The target is an MmcQ/YjbR family DNA-binding protein from Pedobacter.

Target sequence: MVNFETFRNFALALPEVKEAPHHQKTAFKVKGKIFATFNHEANRCCLKFNLVDQDVFSRLFPNVVYAVPNKFGGHGWTLVQYTHIQADILKDLLHVAYCHVAPPKLSALVIAHNLA

Starting minibinder sequence: QRHSSYLERRKKIFQEFLEILKDYLREFKKKGGKESKKIRKQAKESFTRFRKFFLFLFINQEKKKQ

Here is the predicted structure of the unmutated complex.
Amino acid sequence: MVNFETFRNFALALPEVKEAPHHQKTAFKVKGKIFATFNHEANRCCLKFNLVDQDVFSRLFPNVVYAVPNKFGGHGWTLVQYTHIQADILKDLLHVAYCHVAPPKLSALVIAHNLA
Amino acid sequence: QRHSSYLERRKKIFQEFLEILKDYLREFKKKGGKESKKIRKQAKESFTRFRKFFLFLFINQEKKKQ
């Protein structure tokens, strides 16, 4: 089962990630841009994907991964029910979100780390 | 065997991802217009990232000789 500490450890292991508290959520940023948030009051997190990834992941994980039901969903913000997804898969999704938001040089480090 | 089960789950998920993505590229190749170009570009970006993430994952797993 994924908890905040597991999610936080996944996020902070990525290059130049900064943690920022935000009321009942914790935001994770790279170069000032949020790529992920964790909701402490609900069993979900929010990840930013491009629209193709958002749609594909929603098809692969129906009712577990889905666009935020407002205008931010159309910009790629995607909810994940982390109690219904395995930790290794959530880590993969988190890496995809990071690489969507991060500058290319930082994204390349994540790819190299996964291999080496 | 935990490592093997881990690999099989990730392989399956990303194989399905690749198949859906190929369908995206095939579908939007037949369509014209600006909307199709945007979707094709994002699909190509996703495919490129897939190659970087998971081709190398498969290579590393074979080196472990499981």
């Amino acid at each position: 089962m994924v908890n905040f500490e597991t999610f936080r450890n996944f996020a902070l292991a990525l290059p130049e990630v900064k943690e920022a508290p935000h009321h009942q959520k914790t935001a994770f940023k790279v170069k000032g841009k949020i790529f992920a948030t964790f909701n402490h009051e609900a069993n979900r997190c929010c990840l930013k994907f491009n629209l193709v990834d958002q749609d594909v992941f929603s098809r692969l994980f129906p009712n577990v991964v889905y666009a935020v039901p407002n205008k931010f969903g159309g910009h790629g913000w995607t909810l994940v029910q982390y109690t219904h997804i395995q930790a290794d898969i959530l880590k993969d999704l988190l890496h995809v979100a990071y690489c969507h938001v991060a500058p290319p040089k930082l994204s390349a480090l994540v790819i190299a780390h996964n291999l080496a | 065997q935990r490592h093997s089960s881990y690999l099989e789950r990730r392989k399956k998920i990303f194989q399905e991802f690749l198949e859906i993505l190929k369908d995206y590229l095939r579908e939007f190749k037949k369509k014209g217009g600006k909307e199709s170009k945007k979707i094709r570009k994002q699909a190509k970006e996703s495919f490129t990232r897939f190659r970087k993430f998971f081709l190398f994952l498969f290579i590393n797993q074979e080196k472990k000789k499981q």

All structures and binding outcomes here are computed predictions, with no experiment behind them.

## Variant 1: Y24I

Y24, on the binder's first helix, packed against target V52, D55 and V56 and hydrogen-bonded to D55. Predicted affinity following Y24I increased over the starting design. I24 gave up the hydrogen bond and packed against target D55, V56 and R59, while binder E27 gained a salt bridge to that arginine. A compact hydrophobic side chain probably fitted this spot better than a large ring. This variant became the running best, which changed only when a variant improved on it.

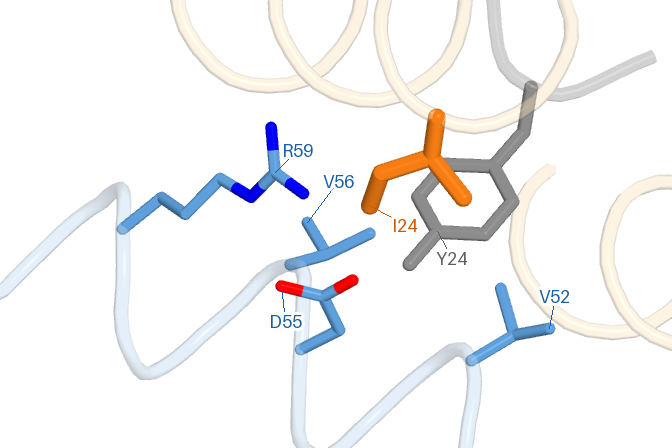
Y24I beside target V52, D55, V56 and R59, with the old side chain gray, the new one orange and target residues blue. Each close-up shows one of several predicted models, with close polar atoms joined by dashes; a bond that most other predictions lack is treated as absent in the text.

## Variant 2: S5E, Q42T, S46R

Binder S5 had no steady contact. On the second helix, Q42 packed against target N50 and V52, and S46 hydrogen-bonded to target D53. The variant was predicted to bind far less avidly than the running best. No reliable bound structure emerged, leaving no contacts to explain the loss.

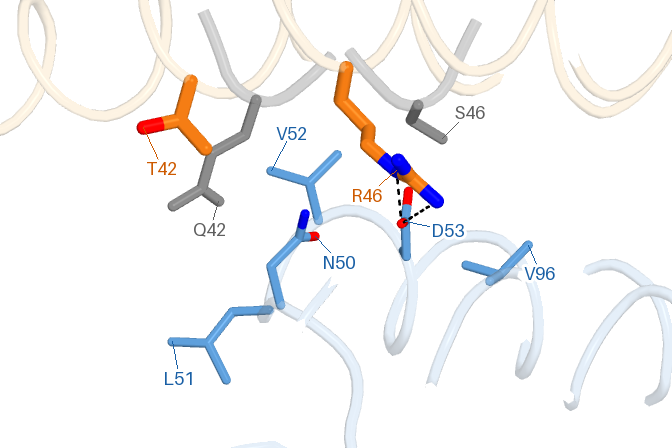
Q42T and S46R near target N50, V52 and D53.

## Variant 3: I24V

Binder I24 lay against target D55, V56 and R59. With I24V, the complex was expected to form about as readily. Valine kept the same partners, suggesting that either branched hydrophobic residue could serve. The running best retained isoleucine.

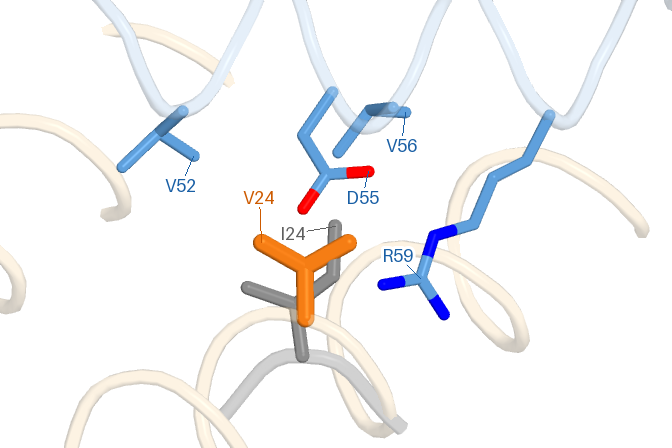
I24V beside target D55, V56 and R59.

## Variant 4: I13F, F17Y, I59R

Binder I13 touched target L60 and I89, F17 touched target V56, and I59 had no steady partner. Predicted affinity rose with these mutations, and all were carried forward. F13 spread across target F57, L60, F61, I89 and D92. Y17 packed against target D53, V56 and F57 and hydrogen-bonded to D53, while binder R59 remained unengaged. Fuller coverage of a largely hydrophobic patch, with a hydroxyl at its acidic edge, plausibly helped, though the contributions could not be separated.

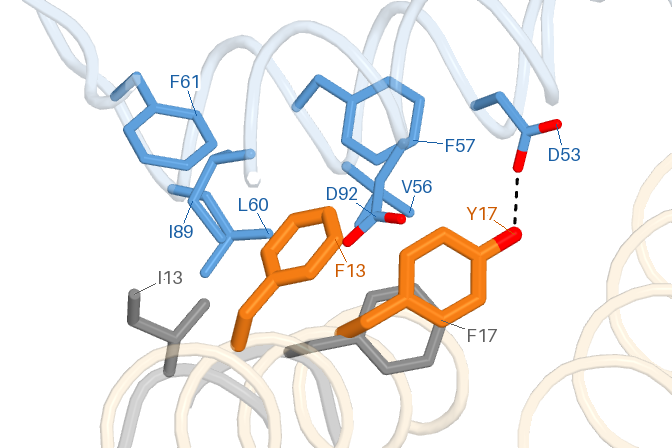
I13F and F17Y against target D53, V56, F57, L60, F61 and I89.

## Variant 5: S46R

Binder S46 hydrogen-bonded to target N50 and D53. The S46R variant was predicted to bind less avidly than the running best. R46 formed a salt bridge with D53, but binder R49 lost its own bridge to that residue, and binder Q42 lost a hydrogen bond to the target's L51 backbone. In this setting, the arginine apparently displaced more than it added.

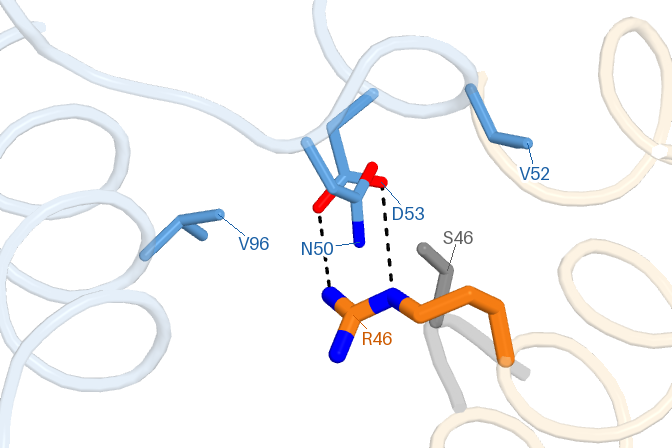
S46R near target N50 and D53.

## Variant 6: Y6W, E16N, I39V

Binder Y6, E16 and I39 rested on target D88, L60 and V52, respectively. After these mutations, the complex was predicted to form about as readily as before. N16 still packed against L60, while W6 and V39 only grazed their partners. Close packing at binder positions 6 and 39 therefore seemed dispensable. The running best stayed unchanged.

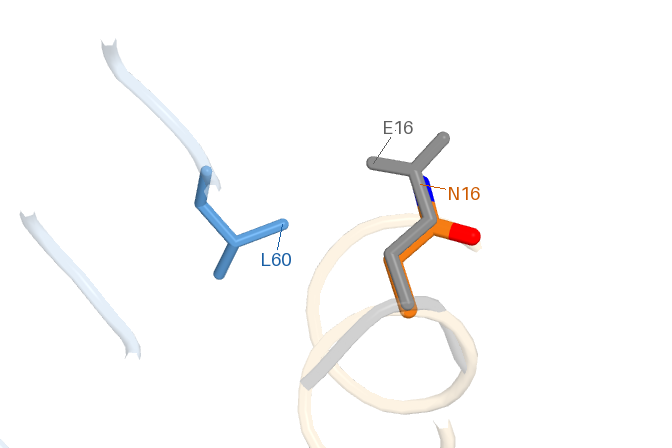
E16N beside target L60.

## Variant 7: Y6E, E16P, K38R

Binder Y6 lay on target D88 and E16 on target L60, while K38 had no steady contact. Computed affinity decreased relative to the running best. E6 placed a negative charge near D88, P16 still touched L60, and R38 brushed target L51. Charge repulsion and a proline within a helix were both plausible costs.

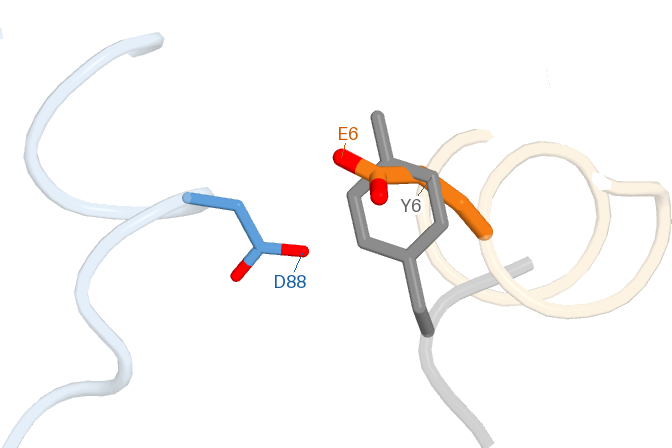
Y6E beside target D88.

## Variant 8: Y6S, E16D, I20V

Binder Y6 and E16 again started on target D88 and L60, and I20 packed against target V56, R59 and L60. This variant was predicted to bind more avidly and became the running best. S6 hydrogen-bonded to D88, D16 largely withdrew from L60, and V20 kept its partners. A small hydrogen-bond donor may have suited the aspartate better than a ring or another acid, although serine was not tested alone.

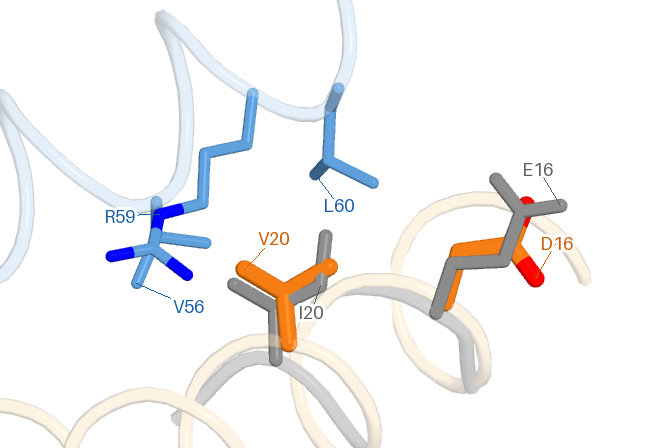
I20V and E16D near target V56, R59 and L60.

## Variant 9: F13L, V20Q, K63R

Binder F13 covered target F57, L60, F61, I89, D92 and L93. V20 touched target V56, R59 and L60, and K63 had no steady partner. With these mutations, the complex was expected to form less readily. L13 reached only F61 and I89, Q20 kept valine's contacts, and R63 stayed free. Leucine probably underfilled the patch, though placing a polar amide against hydrophobic residues could also have hurt.

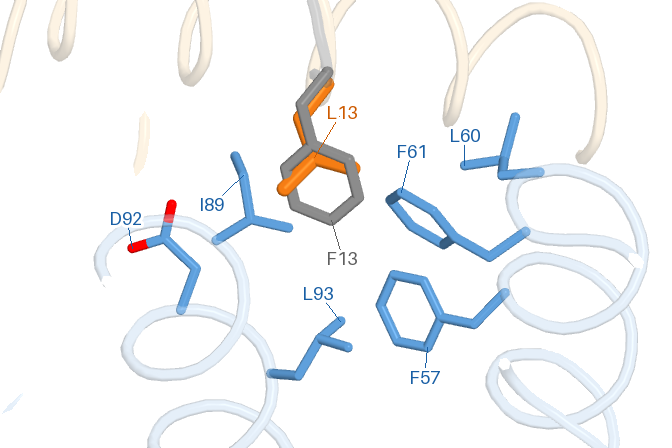
F13L against target F57, L60, F61, I89, D92 and L93.

## Variant 10: F13L, I24Q, F56L

Binder F13 occupied that same patch, I24 touched target D55, V56 and R59, and F56 lay on target L115. Predicted affinity fell below that of the running best. L13 again reached only F61 and I89, Q24 traded its packing for a hydrogen bond to D55, and L56 stayed on L115. Lost hydrophobic contact along the first helix was the likeliest cause.

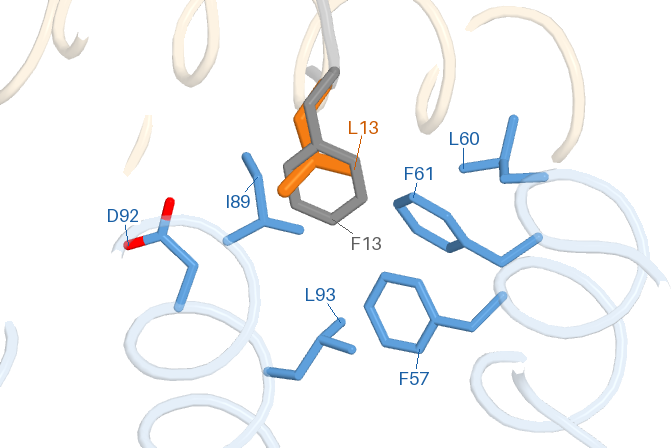
F13L near target F57, L60, F61 and I89.

## Variant 11: L21I, Q42T, S46R

Binder L21 touched target V56. Q42 packed against target N50 and V52 and hydrogen-bonded to the L51 backbone, while S46 hydrogen-bonded to target N50 and D53. The variant was expected to bind more avidly, and it became the running best. I21 stayed on V56, T42 kept only V52, and R46 both packed against D53 and took over its salt bridge from binder R49.

S46R had lowered predicted affinity alone, and had accompanied Q42T in the much poorer variant 2. Its value evidently depended on the surrounding sequence, and the contacts did not reveal why this combination worked.

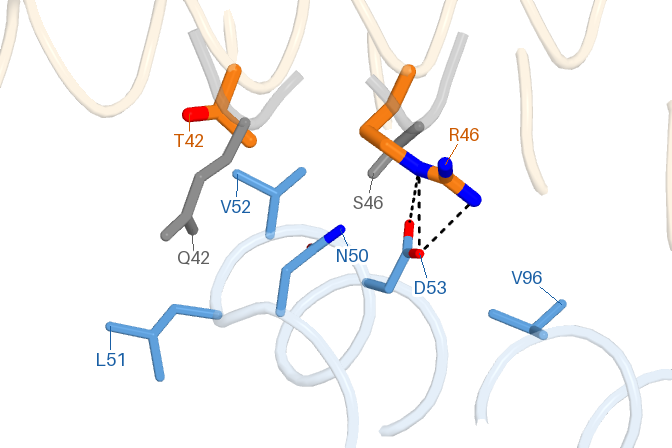
S46R and Q42T near target N50, L51, V52 and D53.

## Variant 12: R10N, F13M, A43R

Binder R10 packed against target D88 and formed a salt bridge with D92. F13 sat in its hydrophobic patch, and A43 touched target V52. The mutated binder was predicted to form its complex far less readily, and no dependable pose was found. Losing the charge pair, losing the ring or crowding V52 could each have contributed.

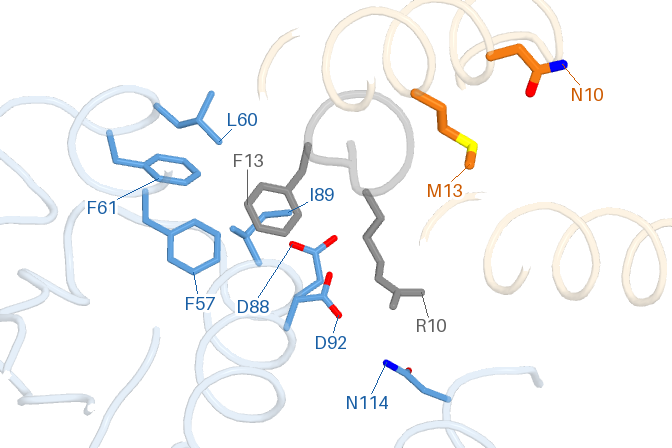
F13M and R10N, laid onto the running best's pose, near target F57, L60, F61, D88, I89 and D92.

## Variant 13: I21T, D23Y, L57G

Binder I21 packed against target V56, while D23 and L57 only brushed target R59 and N114, respectively. Modelled affinity dropped sharply. T21 scarcely reached V56, Y23 and G57 remained marginal, and binder E27 lost its salt bridge to target R59. Threonine may have weakened the hydrophobic contact, and glycine may have destabilized the second helix.

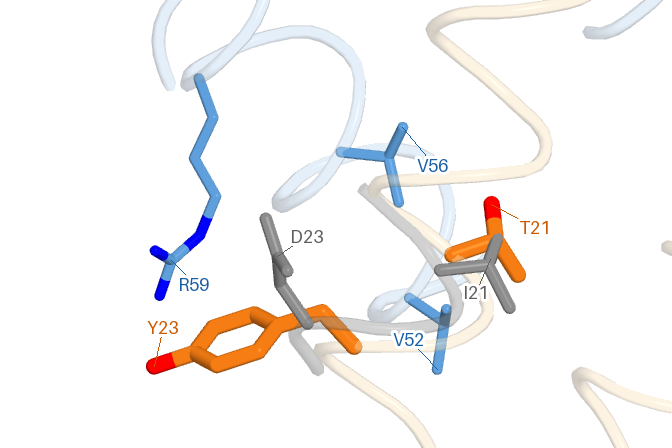
I21T and D23Y near target V52, V56 and R59.

## Variant 14: I21R, D23A, I24V

Binder I21 lay on target V56, D23 grazed target R59, and I24 touched target D55, V56 and R59. The variant was predicted to bind less avidly than the running best. R21 still touched V56, A23 lost contact, and V24 added target V52. Binder E27 now sat near the like-charged target D55. Since I24V had been neutral earlier, suspicion fell on the other mutations, especially the charge placed against V56.

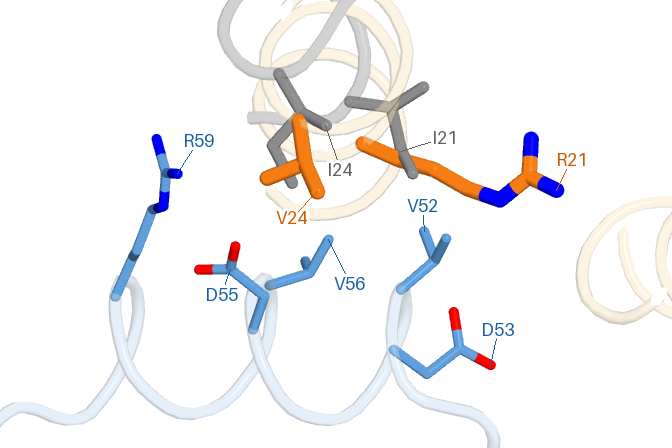
I24V and I21R near target V52, D55, V56 and R59.

## Variant 15: I24T

Binder I24 packed against target D55, V56 and R59. With I24T, the complex was expected to form less readily. T24 made only glancing contact with D55 and R59 and none with V56. Threonine resembles the tolerated valine in shape but replaces a methyl with a hydroxyl, so the loss probably reflected polarity more than size.

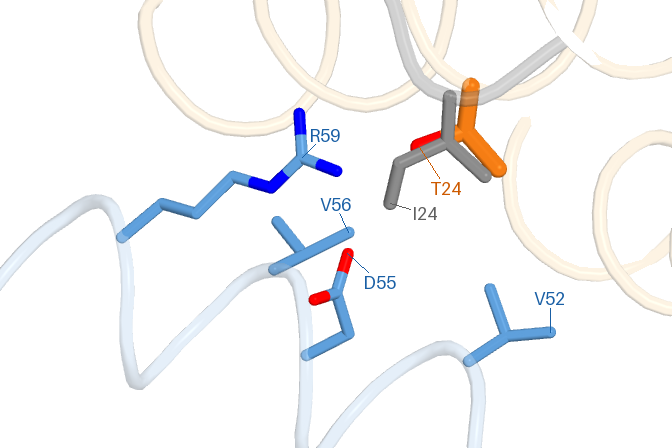
I24T beside target D55, V56 and R59.

## Variant 16: R9F, Y17F, I21K

Binder R9 packed against target Q86, D88 and I89 and formed a salt bridge with D88. Y17 hydrogen-bonded to target D53 and packed against D53, V56 and F57, while I21 touched V56. Predicted affinity decreased greatly, with no trustworthy bound structure. The mutations removed polar partners for D88 and D53 and put a charge at a hydrophobic contact, any of which might have mattered.

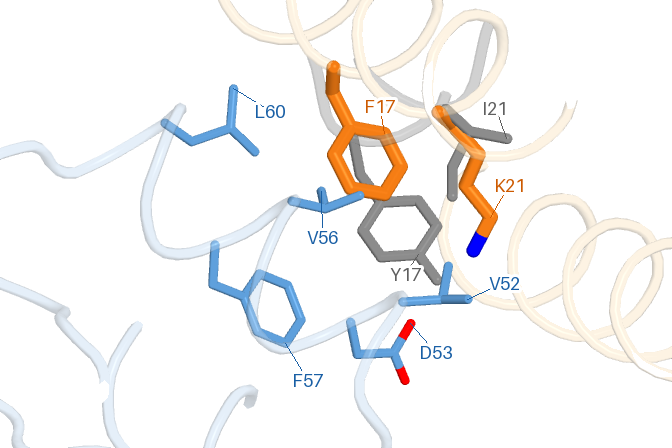
Y17F and I21K near target D53, V56 and F57.

## Variant 17: R49L, F53Q, F56A

On the binder's second helix, R49 barely reached target I111, F53 packed against target N114 and L115, and F56 touched L115. The variant was predicted to bind more avidly and was adopted as the running best. L49 packed against I111, and Q53 and A56 both touched L115. Binder R59 and N60 gained hydrogen bonds to the backbone of target L115 and A116, respectively. Leucine may have matched I111 better, and removing the rings may have let the helix settle closer, but no mutation was isolated.

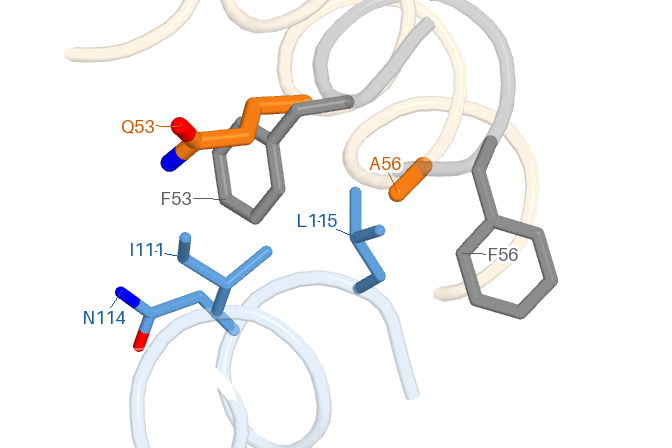
F53Q and F56A near target I111, N114 and L115.

## Variant 18: F13A

Binder F13 contacted target F57, L60, F61, I89, D92 and L93. With F13A, the complex was predicted to form far less readily. A13 only grazed L60 and I89, and neighboring binder F14 lost contact with D92. This single mutation gave the clearest evidence that the ring anchored the interface, in keeping with the poorer leucine and methionine variants.

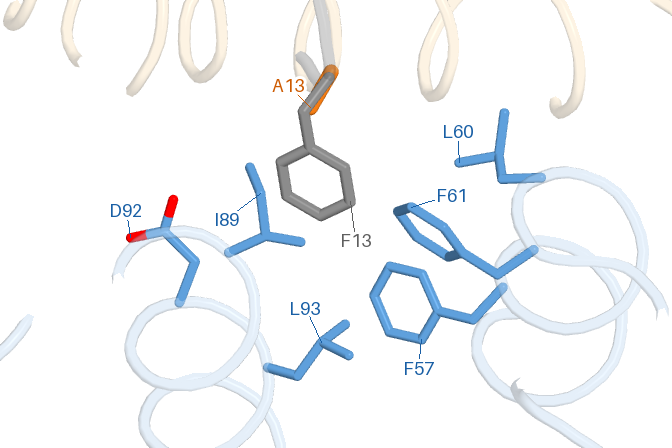
F13A against target F57, L60, F61, I89, D92 and L93.

## Variant 19: R9F, V20W, Q53R

Binder R9 formed a salt bridge with target D88 and touched Q86 and I89. V20 packed against target V56, R59 and L60, and Q53 against target L115. Computed affinity fell steeply, and the binder could not be placed with confidence. Both R9F variants behaved this way, suggesting that the salt bridge mattered, although tryptophan could also have crowded position 20.

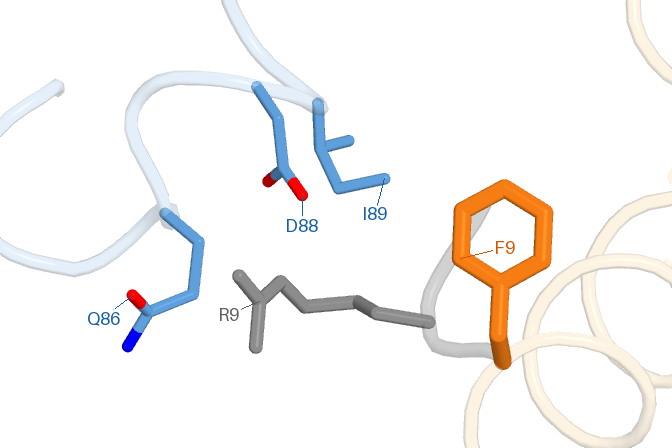
R9F, laid onto the running best's pose, near target Q86, D88 and I89.

## The final design

Variant 17 was the overall best, combining the mutations of variants 1, 4, 8, 11 and 17. Its interface was modelled with confidence, and it was predicted to bind far better than the starting design.

Final sequence: QRHSSSLERRKKFFQDYLEVIKDILREFKKKGGKESKKIRKTAKERFTLFRKQFLALFRNQEKKKQ

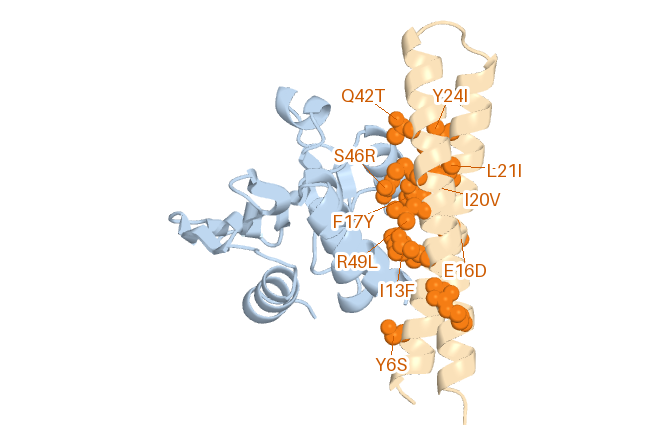
The final complex, with the target pale blue, the binder pale orange and side chains that differ from the start as orange spheres.

## What this target wants

Above all, the predictions favored phenylalanine at binder position 13, covering the patch formed by target F57, L60, F61, I89 and L93. Compact hydrophobic residues at binder positions 20, 21 and 24 suited the surface around target V56. The target's aspartates were best met by hydrogen-bond donors and positive charges: binder S6 and R9 at D88, R10 at D92, and Y17 at D53. Binder R46 also served D53, but only in a suitable sequence context, and binder E27 paired with target R59.

Near the target's C-terminus, the predictions favored binder L49 against I111 and the smaller Q53 and A56 against L115, with binder R59 and N60 reaching the target backbone.

They argued most directly against shrinking binder F13 or making position 24 polar. More tentatively, since these mutations came in groups, they disfavored removing binder R9 or R10, placing an acid beside target D88, putting polar or bulky residues at binder position 20 or polar ones at 21, and introducing proline or glycine into the helices.